User: The target is a ketosteroid isomerase-like protein from Amycolatopsis.

Target sequence: MESTEIPGTATVAERYGAAWNAHDLDAIMALQGTDMVFRLHAAGFEPAVGAEAVRWQFAYFFRAWADMHFETTELSVGDELFINQYRFHATLVQPFPLHGEAVDPGGRVVVDGVDVITVVDGLVRTKDTYLDTLAMHRMLTAGRP

Starting binder: SLDEIKEEVLDGMPSFTAKEQIYIYKKVLELLNNDDLSEEEIEEKVEEALEEVEEKSKKEKQQ

In silico complex, binder last:
């Protein structure tokens, strides 16, 4: 097996963002450690622990939200973590539980978000995501069916 | 298989109410996070959770 260089955190941040914007779940998982923990900090969501749970949770999001795009507005890179502040663009394409309420599909959101991501040995170890879910709910219900 | 049941859950999610989706979502994550369970045990418990949700939904619609 050929030895590979462990990428620095800035390189990981670039590749990770690119994998998400390519909607490439296999590439995302390849950039994460097998003991990775993902936390979406929103009511009704629980941490996903380990590769199996994390992959399943990301697959759920990819099914519910079309054309997800993370437009970075500020990237802050440390030695073993990075913080990606972004505008999140997506279209809801199936009913989704937001704030305890089933939100009907068809609407598009553009909201602020931030990821705080730790990196160990060139792999994402934890991902903590904060999104403006109040704004999302308002945008998705503004047309009041 | 476990991979098949995981996909079945995702396929079925749009058919459930918000409360049901949250319940199933949390249950599946709890089971997948549990290192002590075999794949067969996880599959069985996920099927059980789906059946519970469908039975409850059916009763509520029949009132």
């Amino acid at each position: 097996m050929e030895s590979t260089e462990i990428p620095g955190t800035a390189t990981v941040a670039e590749r990770y963002g690119a994998a998400w914007n390519a909607h490439d779940l296999d590439a995302i998982m390849a950039l994460q450690g097998t003991d990775m923990v993902f936390r979406l900090h929103a009511a009704g969501f629980e941490p996903a622990v380990g590769a199996e749970a994390v992959r399943w949770q990301f697959a759920y999001f990819f099914r519910a939200w079309a054309d997800m795009h993370f437009e970075t507005t500020e990237l802050s890179v440390g030695d073993e973590l990075f913080i990606n502040q972004y505008r999140f663009h997506a279209t809801l394409v199936q009913p989704f539980p937001l704030h305890g309420e089933a939100v009907d599909p068809g609407g598009r959101v553009v909201v602020d978000g931030v990821d705080v991501i730790t990196v160990v040995d060139g792999l994402v170890r934890t991902k903590d995501t904060y999104l403006d879910t109040l704004a999302m709910h308002r945008m998705l219900t503004a047309g009041r069916p | 298989s476990l991979d098949e049941i995981k996909e079945e859950v995702l396929d079925g999610m749009p058919s459930f109410t918000a409360k049901e989706q949250i319940y199933i979502y949390k249950k599946v994550l709890e089971l997948l996070n549990n290192d002590d369970l075999s794949e067969e045990e996880i599959e069985e418990k996920v099927e059980e959770a789906l059946e519970e949700v469908e039975e409850k939904s059916k009763k509520e619609k029949q009132q």

The structures and binding effects discussed here, however plausible, are computed rather than measured.

Would K26R hurt the binder's grip on the target?

Model: No, it is predicted to improve it. Like the lysine, binder Arg26 touches target Gly44 and forms a salt bridge with Glu46. It also hydrogen-bonds to the Gly44 backbone, which may explain the gain. This design becomes the running best.

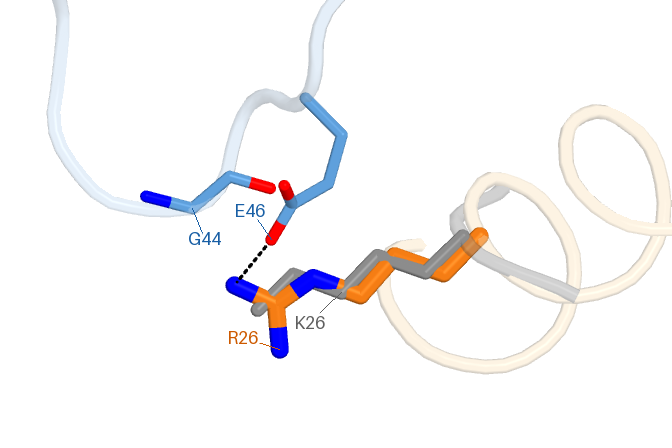
K26R beside target Gly44 and Glu46, with the old side chain gray, the new one orange and target residues blue. Only one of the repeated predictions is pictured each time, with dashes for its possible hydrogen bonds; the text follows the consensus of the predictions, so the two can differ.

User: I'm worried E7N+D11Q might wreck binding. Should I be?

Model: Yes, binding is predicted to worsen. Binder Glu7 and Asp11 both form salt bridges with target Arg63, which neutral amides cannot do. The design has no reliable modelled placement, so that explanation is tentative. Both acids stay.

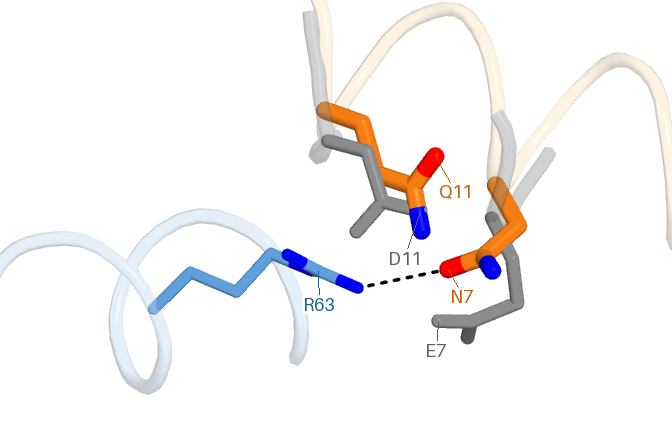
E7N+D11Q with target Arg63.

User: Would you expect K6I+L32W to destabilise the complex?

Model: Yes, it is likely destabilised. Binder Lys6 pairs with target Glu52 and contacts Trp56, while Leu32 rests against Ala53 and Trp56. Lost charge or added bulk could be responsible, but the new arrangement is uncertain. Neither change is kept.

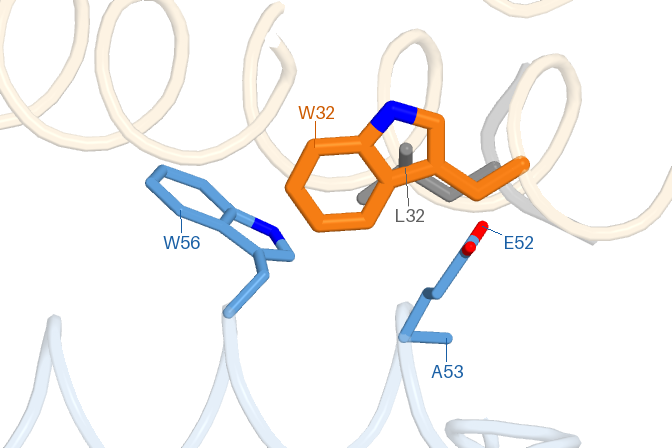
L32W with target Glu52, Ala53 and Trp56.

User: Claim: the L29F design and the running best bind about equally. True or false?

Model: False; its predicted binding is far worse. Binder Leu29 sits against target Ala53 and Trp56. A rigid ring may fit poorly there, though no dependable docking emerges to show it. Leucine stays.

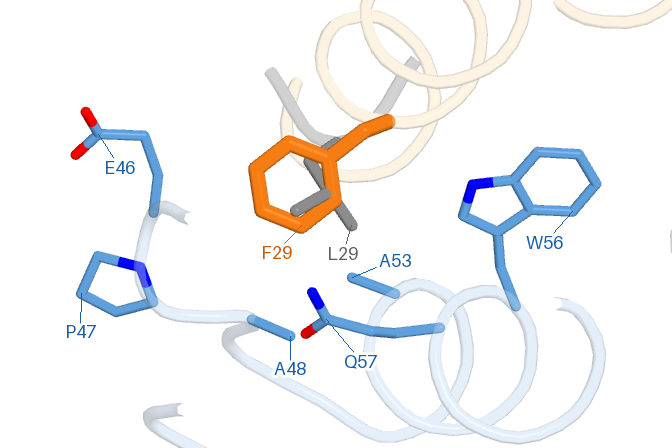
L29F amid target residues including Ala53, Trp56 and Gln57.

User: Would A18V+Q21R loosen the binder's hold?

Model: Yes, it is expected to weaken binding. Binder Ala18 touches target Ala102, and Gln21 lies on Pro97 while hydrogen-bonding to Tyr60 and the Pro95 backbone. Larger residues might disrupt this fit, but their contacts cannot be reliably placed. Both are dropped.

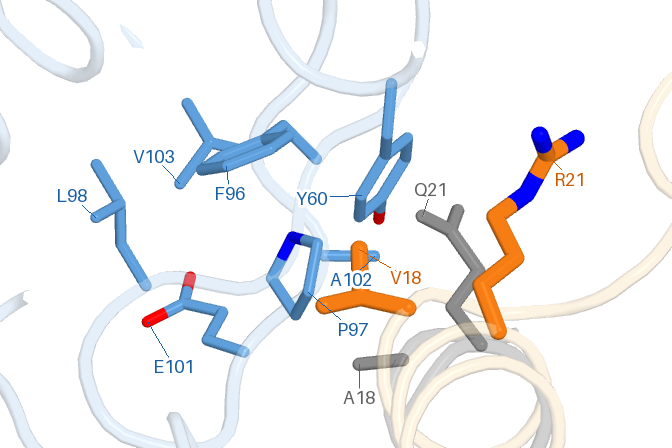
A18V+Q21R laid onto the earlier design's pose, near target Tyr60, Pro97 and Ala102.

User: Should I worry about Y25M?

Model: No, it should enhance predicted binding. Binder Met25 keeps the tyrosine's contacts with target Phe45, Trp56, Gln57 and Tyr60, but gives up hydrogen bonds to Gln57 and the Glu46 backbone. Binder Asn33 also loses its bond to the target's Val49 backbone.

In exchange, binder Ile22 reaches target Phe45 and binder Leu29 reaches Gln57. A flexible, nonpolar side chain may let the helix settle better against this aromatic patch. Met25 carries forward.

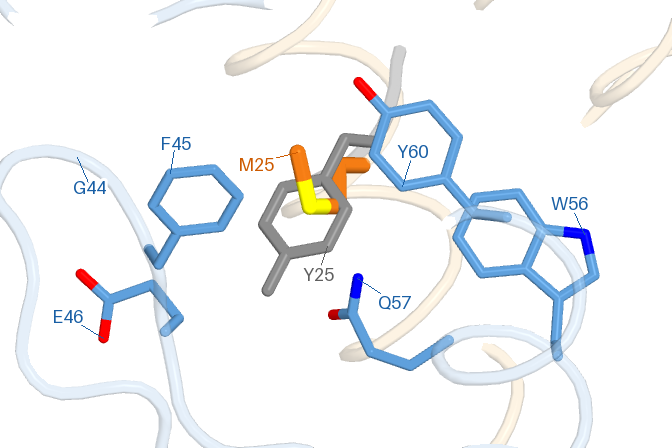
Y25M among target Phe45, Glu46, Trp56, Gln57 and Tyr60.

User: Is N33A+E47R likely to destabilise the complex?

Model: No, it is likely stabilised, and both changes are kept. Binder Ala33 touches target Val49 as the asparagine does, and alanine suits a helix. Binder position 47 makes no lasting target contact either way, and Gln21 loses its bond to the target's Pro95 backbone. The contacts leave the gain unexplained.

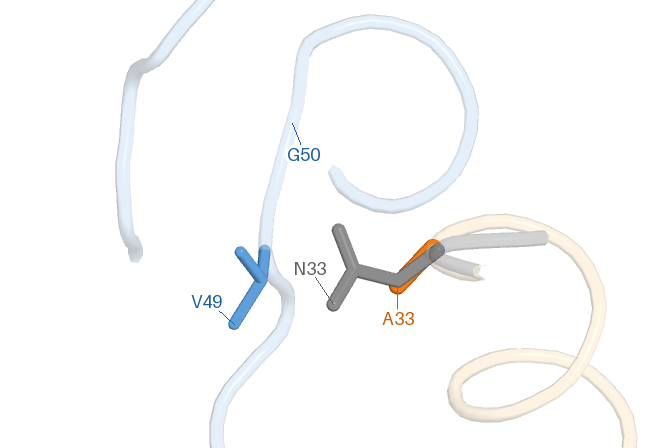
N33A beside target Val49 and Gly50.

User: Claim: D3E+I42K binds about as well as the running best. True or false?

Model: False; it is predicted to bind better. Neither original residue steadily contacts the target in the running best. Lys42, on the binder's third helix, now forms a salt bridge with target Glu52, while binder Glu3 brings a like charge near that same acid. The bridge plausibly outweighs the repulsion, though the changes are not tested separately. Both carry forward.

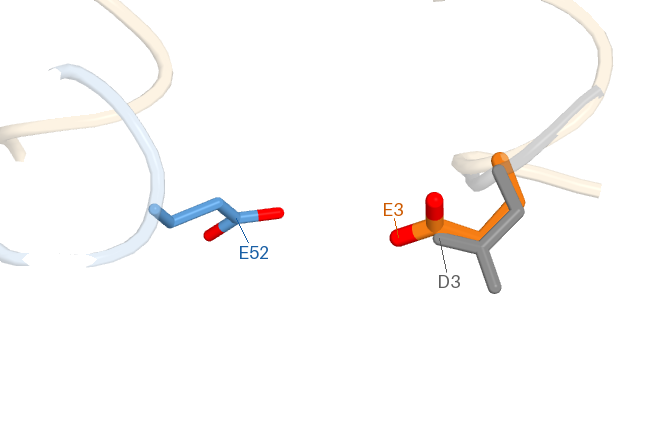
D3E near target Glu52.

User: Would L10F+V28W hurt the binder's grip?

Model: Yes, predicted binding falls sharply. Binder Phe10 keeps the leucine's contacts with target Trp56, Tyr60 and Arg63 and adds Ala59; binder Trp28, like the valine, touches Trp56. Despite new contacts at target Pro95 and Gly100, Trp56 loses its backbone hydrogen bond with binder Lys6 and its contact with Met25. The extra bulk may displace the helices. Both changes are discarded.

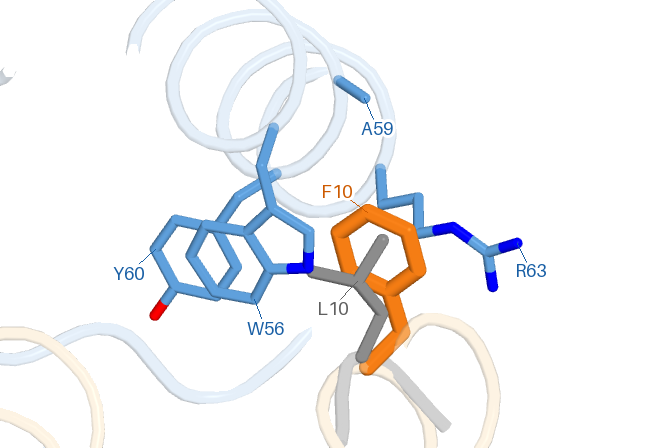
L10F with target Trp56, Ala59, Tyr60 and Arg63.

User: I'm worried about L10W+L29M. Should I be?

Model: Yes, binding is predicted to worsen greatly. Binder Trp10 also adds target Ala59, and Met29 keeps the leucine's contacts with Ala48, Ala53, Trp56 and Gln57, but binder Met25 loses Gln57. A ring at position 10 again accompanies a large loss, suggesting crowding, though neither design isolates it. Both leucines stay.

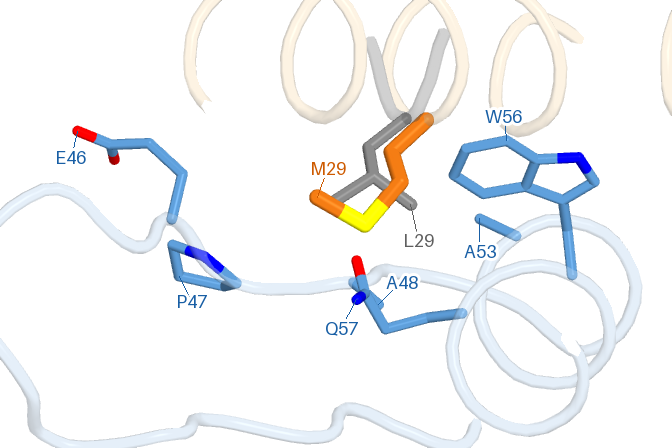
L29M amid target Ala48, Ala53, Trp56 and Gln57.

User: Would you expect V9K to destabilise the complex?

Model: Yes, it is likely to be much less stable. Binder Val9 nestles against target Trp56, whereas lysine only grazes it. Replacing a compact hydrophobic group with a charged one probably spoils the packing around that ring. Valine stays.

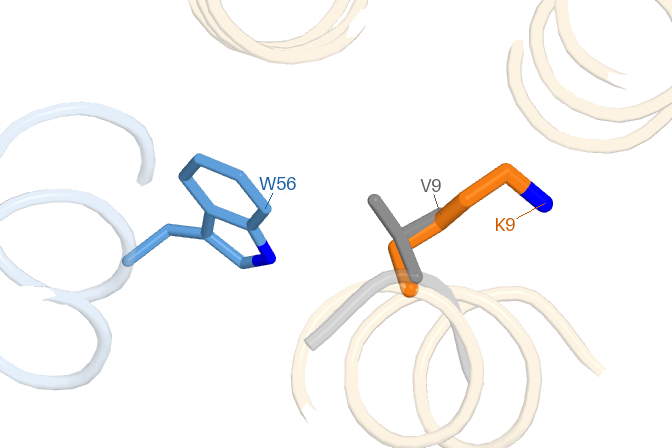
V9K beside target Trp56.

User: Claim: S1G binds about as well as the running best. True or false?

Model: True, about equally in the predictions. Neither serine nor glycine at the binder's tip holds any contact with the target. The running best is unchanged.

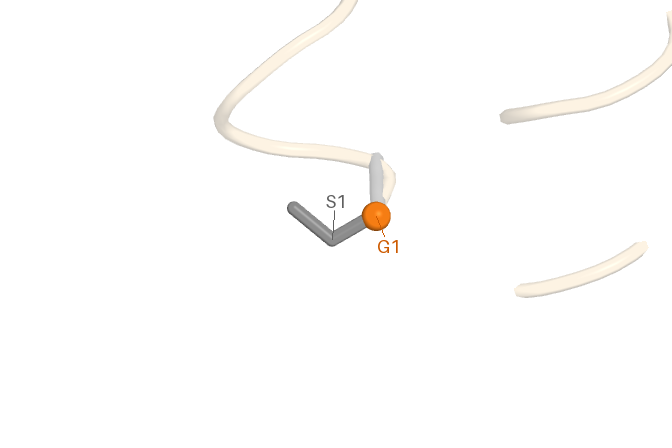
S1G, with no target residue close enough to draw.

User: Would T17S+I22L+I24L+R26K weaken the binder's hold?

Model: No, it is predicted to strengthen it. Old and new binder residues make the same contacts: position 17 brushes target Ala102, 22 lies against Gly44, Phe45 and Pro97, 24 has no steady partner, and 26 touches Glu46. By now Arg26 lacks its earlier hydrogen bond and salt bridge, so returning to lysine may cost little.

Binder Pro14 gains contact with target Pro95, but so it does in both weaker designs with a ring at 10, and the cause remains unclear. All four changes carry forward.

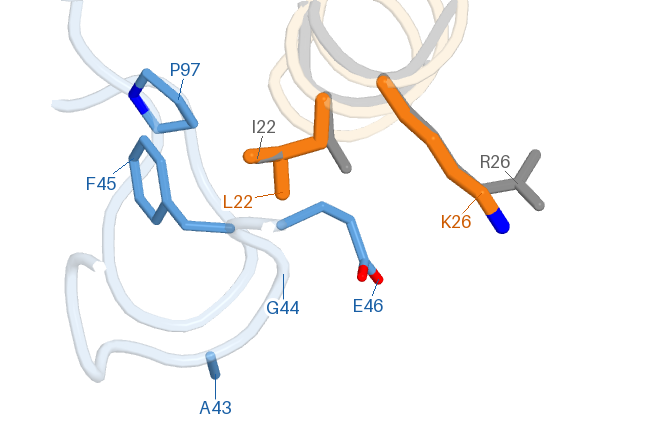
I22L and R26K near target Gly44, Phe45, Glu46 and Pro97.

User: Should I worry that S1G+V46I might wreck binding?

Model: Yes, binding is predicted to worsen. Binder Ile46 reaches target Trp56, which the valine does not. However, binder Lys6 loses its salt bridge to target Glu52 and backbone hydrogen bond with Trp56, and Leu10 loses Trp56 too. Since S1G alone looks neutral, the isoleucine probably intrudes on the first helix's contacts. Neither is kept.

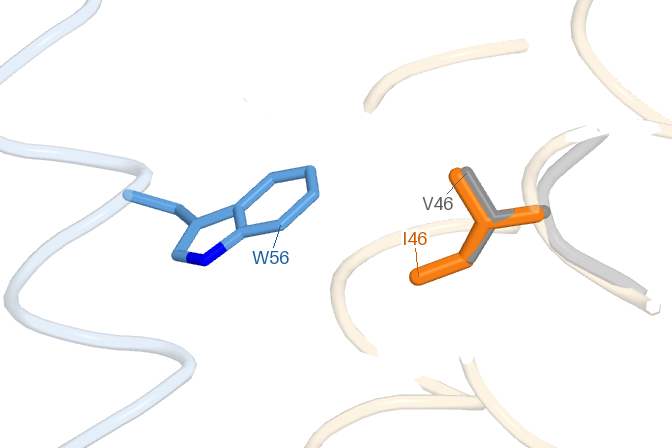
V46I beside target Trp56.

User: Would you expect E7L to destabilise the complex?

Model: No, stability likely stays the same. Binder Glu7's salt bridge with target Arg63 gives way to a glancing contact. That bridge seems dispensable, perhaps because binder Asp11 still pairs with the arginine. The running best keeps Glu7.

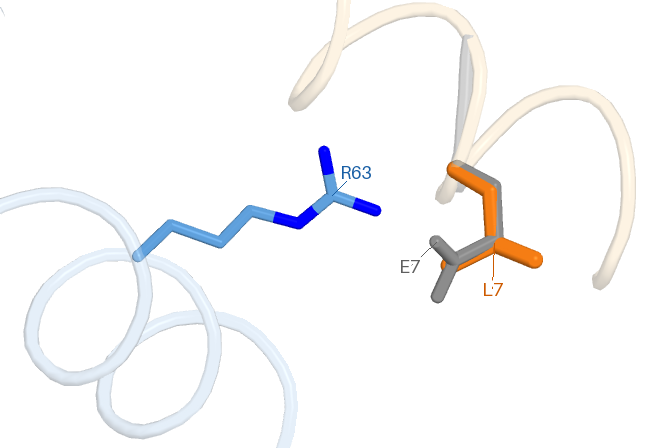
E7L beside target Arg63.

User: Claim: S17P+L29F and the running best bind about equally. True or false?

Model: False; its predicted binding is far worse. Binder Pro17 loses a faint contact with target Ala102, and Phe29 leaves Ala53 for Glu46 and Pro47. Binder Ala33 parts from target Val49, and the Lys42 bridge to target Glu52 breaks. L29F alone also fares badly, so the ring is the likelier cause. Both are dropped.

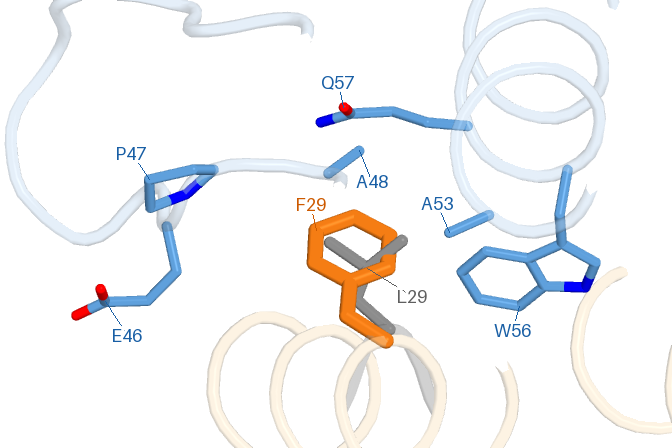
L29F with target Glu46, Pro47, Ala48, Ala53, Trp56 and Gln57.

User: Would Q21F hurt the binder's grip?

Model: Yes, it is expected to weaken binding. Binder Phe21 touches target Phe45, Tyr60 and Pro97 but cannot make glutamine's hydrogen bond to Tyr60. Binder Met25 also loses target Phe45, and Pro14 loses Pro95. The ring seems to displace useful contacts, so Gln21 stays.

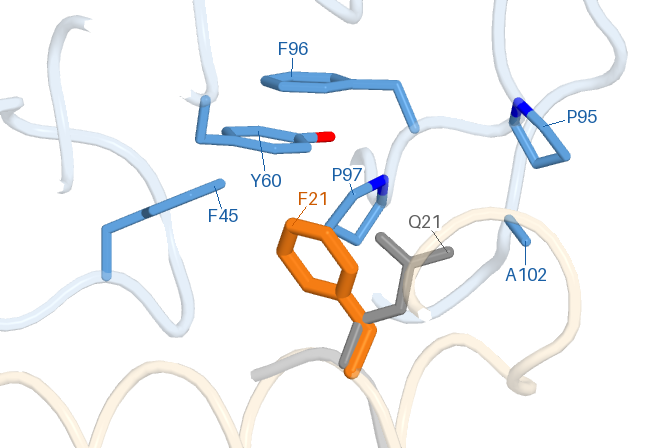
Q21F among target Phe45, Tyr60, Pro95 and Pro97.

User: Which design is best overall?

Model: It is the one carrying D3E+T17S+I22L+I24L+Y25M+N33A+I42K+E47R, with a confidently modelled interface and far better predicted binding than the start.

Its sequence: SLEEIKEEVLDGMPSFSAKEQLYLMKKVLELLANDDLSEEEKEEKVREALEEVEEKSKKEKQQ

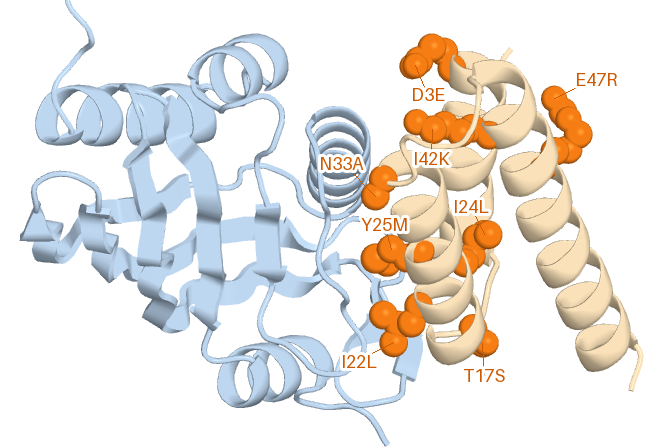
The final complex, with the target pale blue, the binder pale orange and side chains that differ from the start as orange spheres.

User: What does this target want from a binder?

Model: The predictions favor modest, nonaromatic hydrophobic side chains around target Trp56 and Tyr60, supplied by binder Val9, Leu10, Met13, Met25, Val28, Leu29 and Leu32. Binder Ala18 and Leu22 cover target Pro97, and Gln21 offers Tyr60 a hydrogen bond.

At the edges they favor complementary charge: binder Lys6 and Lys42 for target Glu52, and an acid for target Arg63, where Asp11 may suffice.

They disfavor charge at binder position 9, phenylalanine at 21 or 29, and probably extra bulk at 10 or 46. A new contact appears to be a poor trade when it disturbs the existing fit around target Trp56.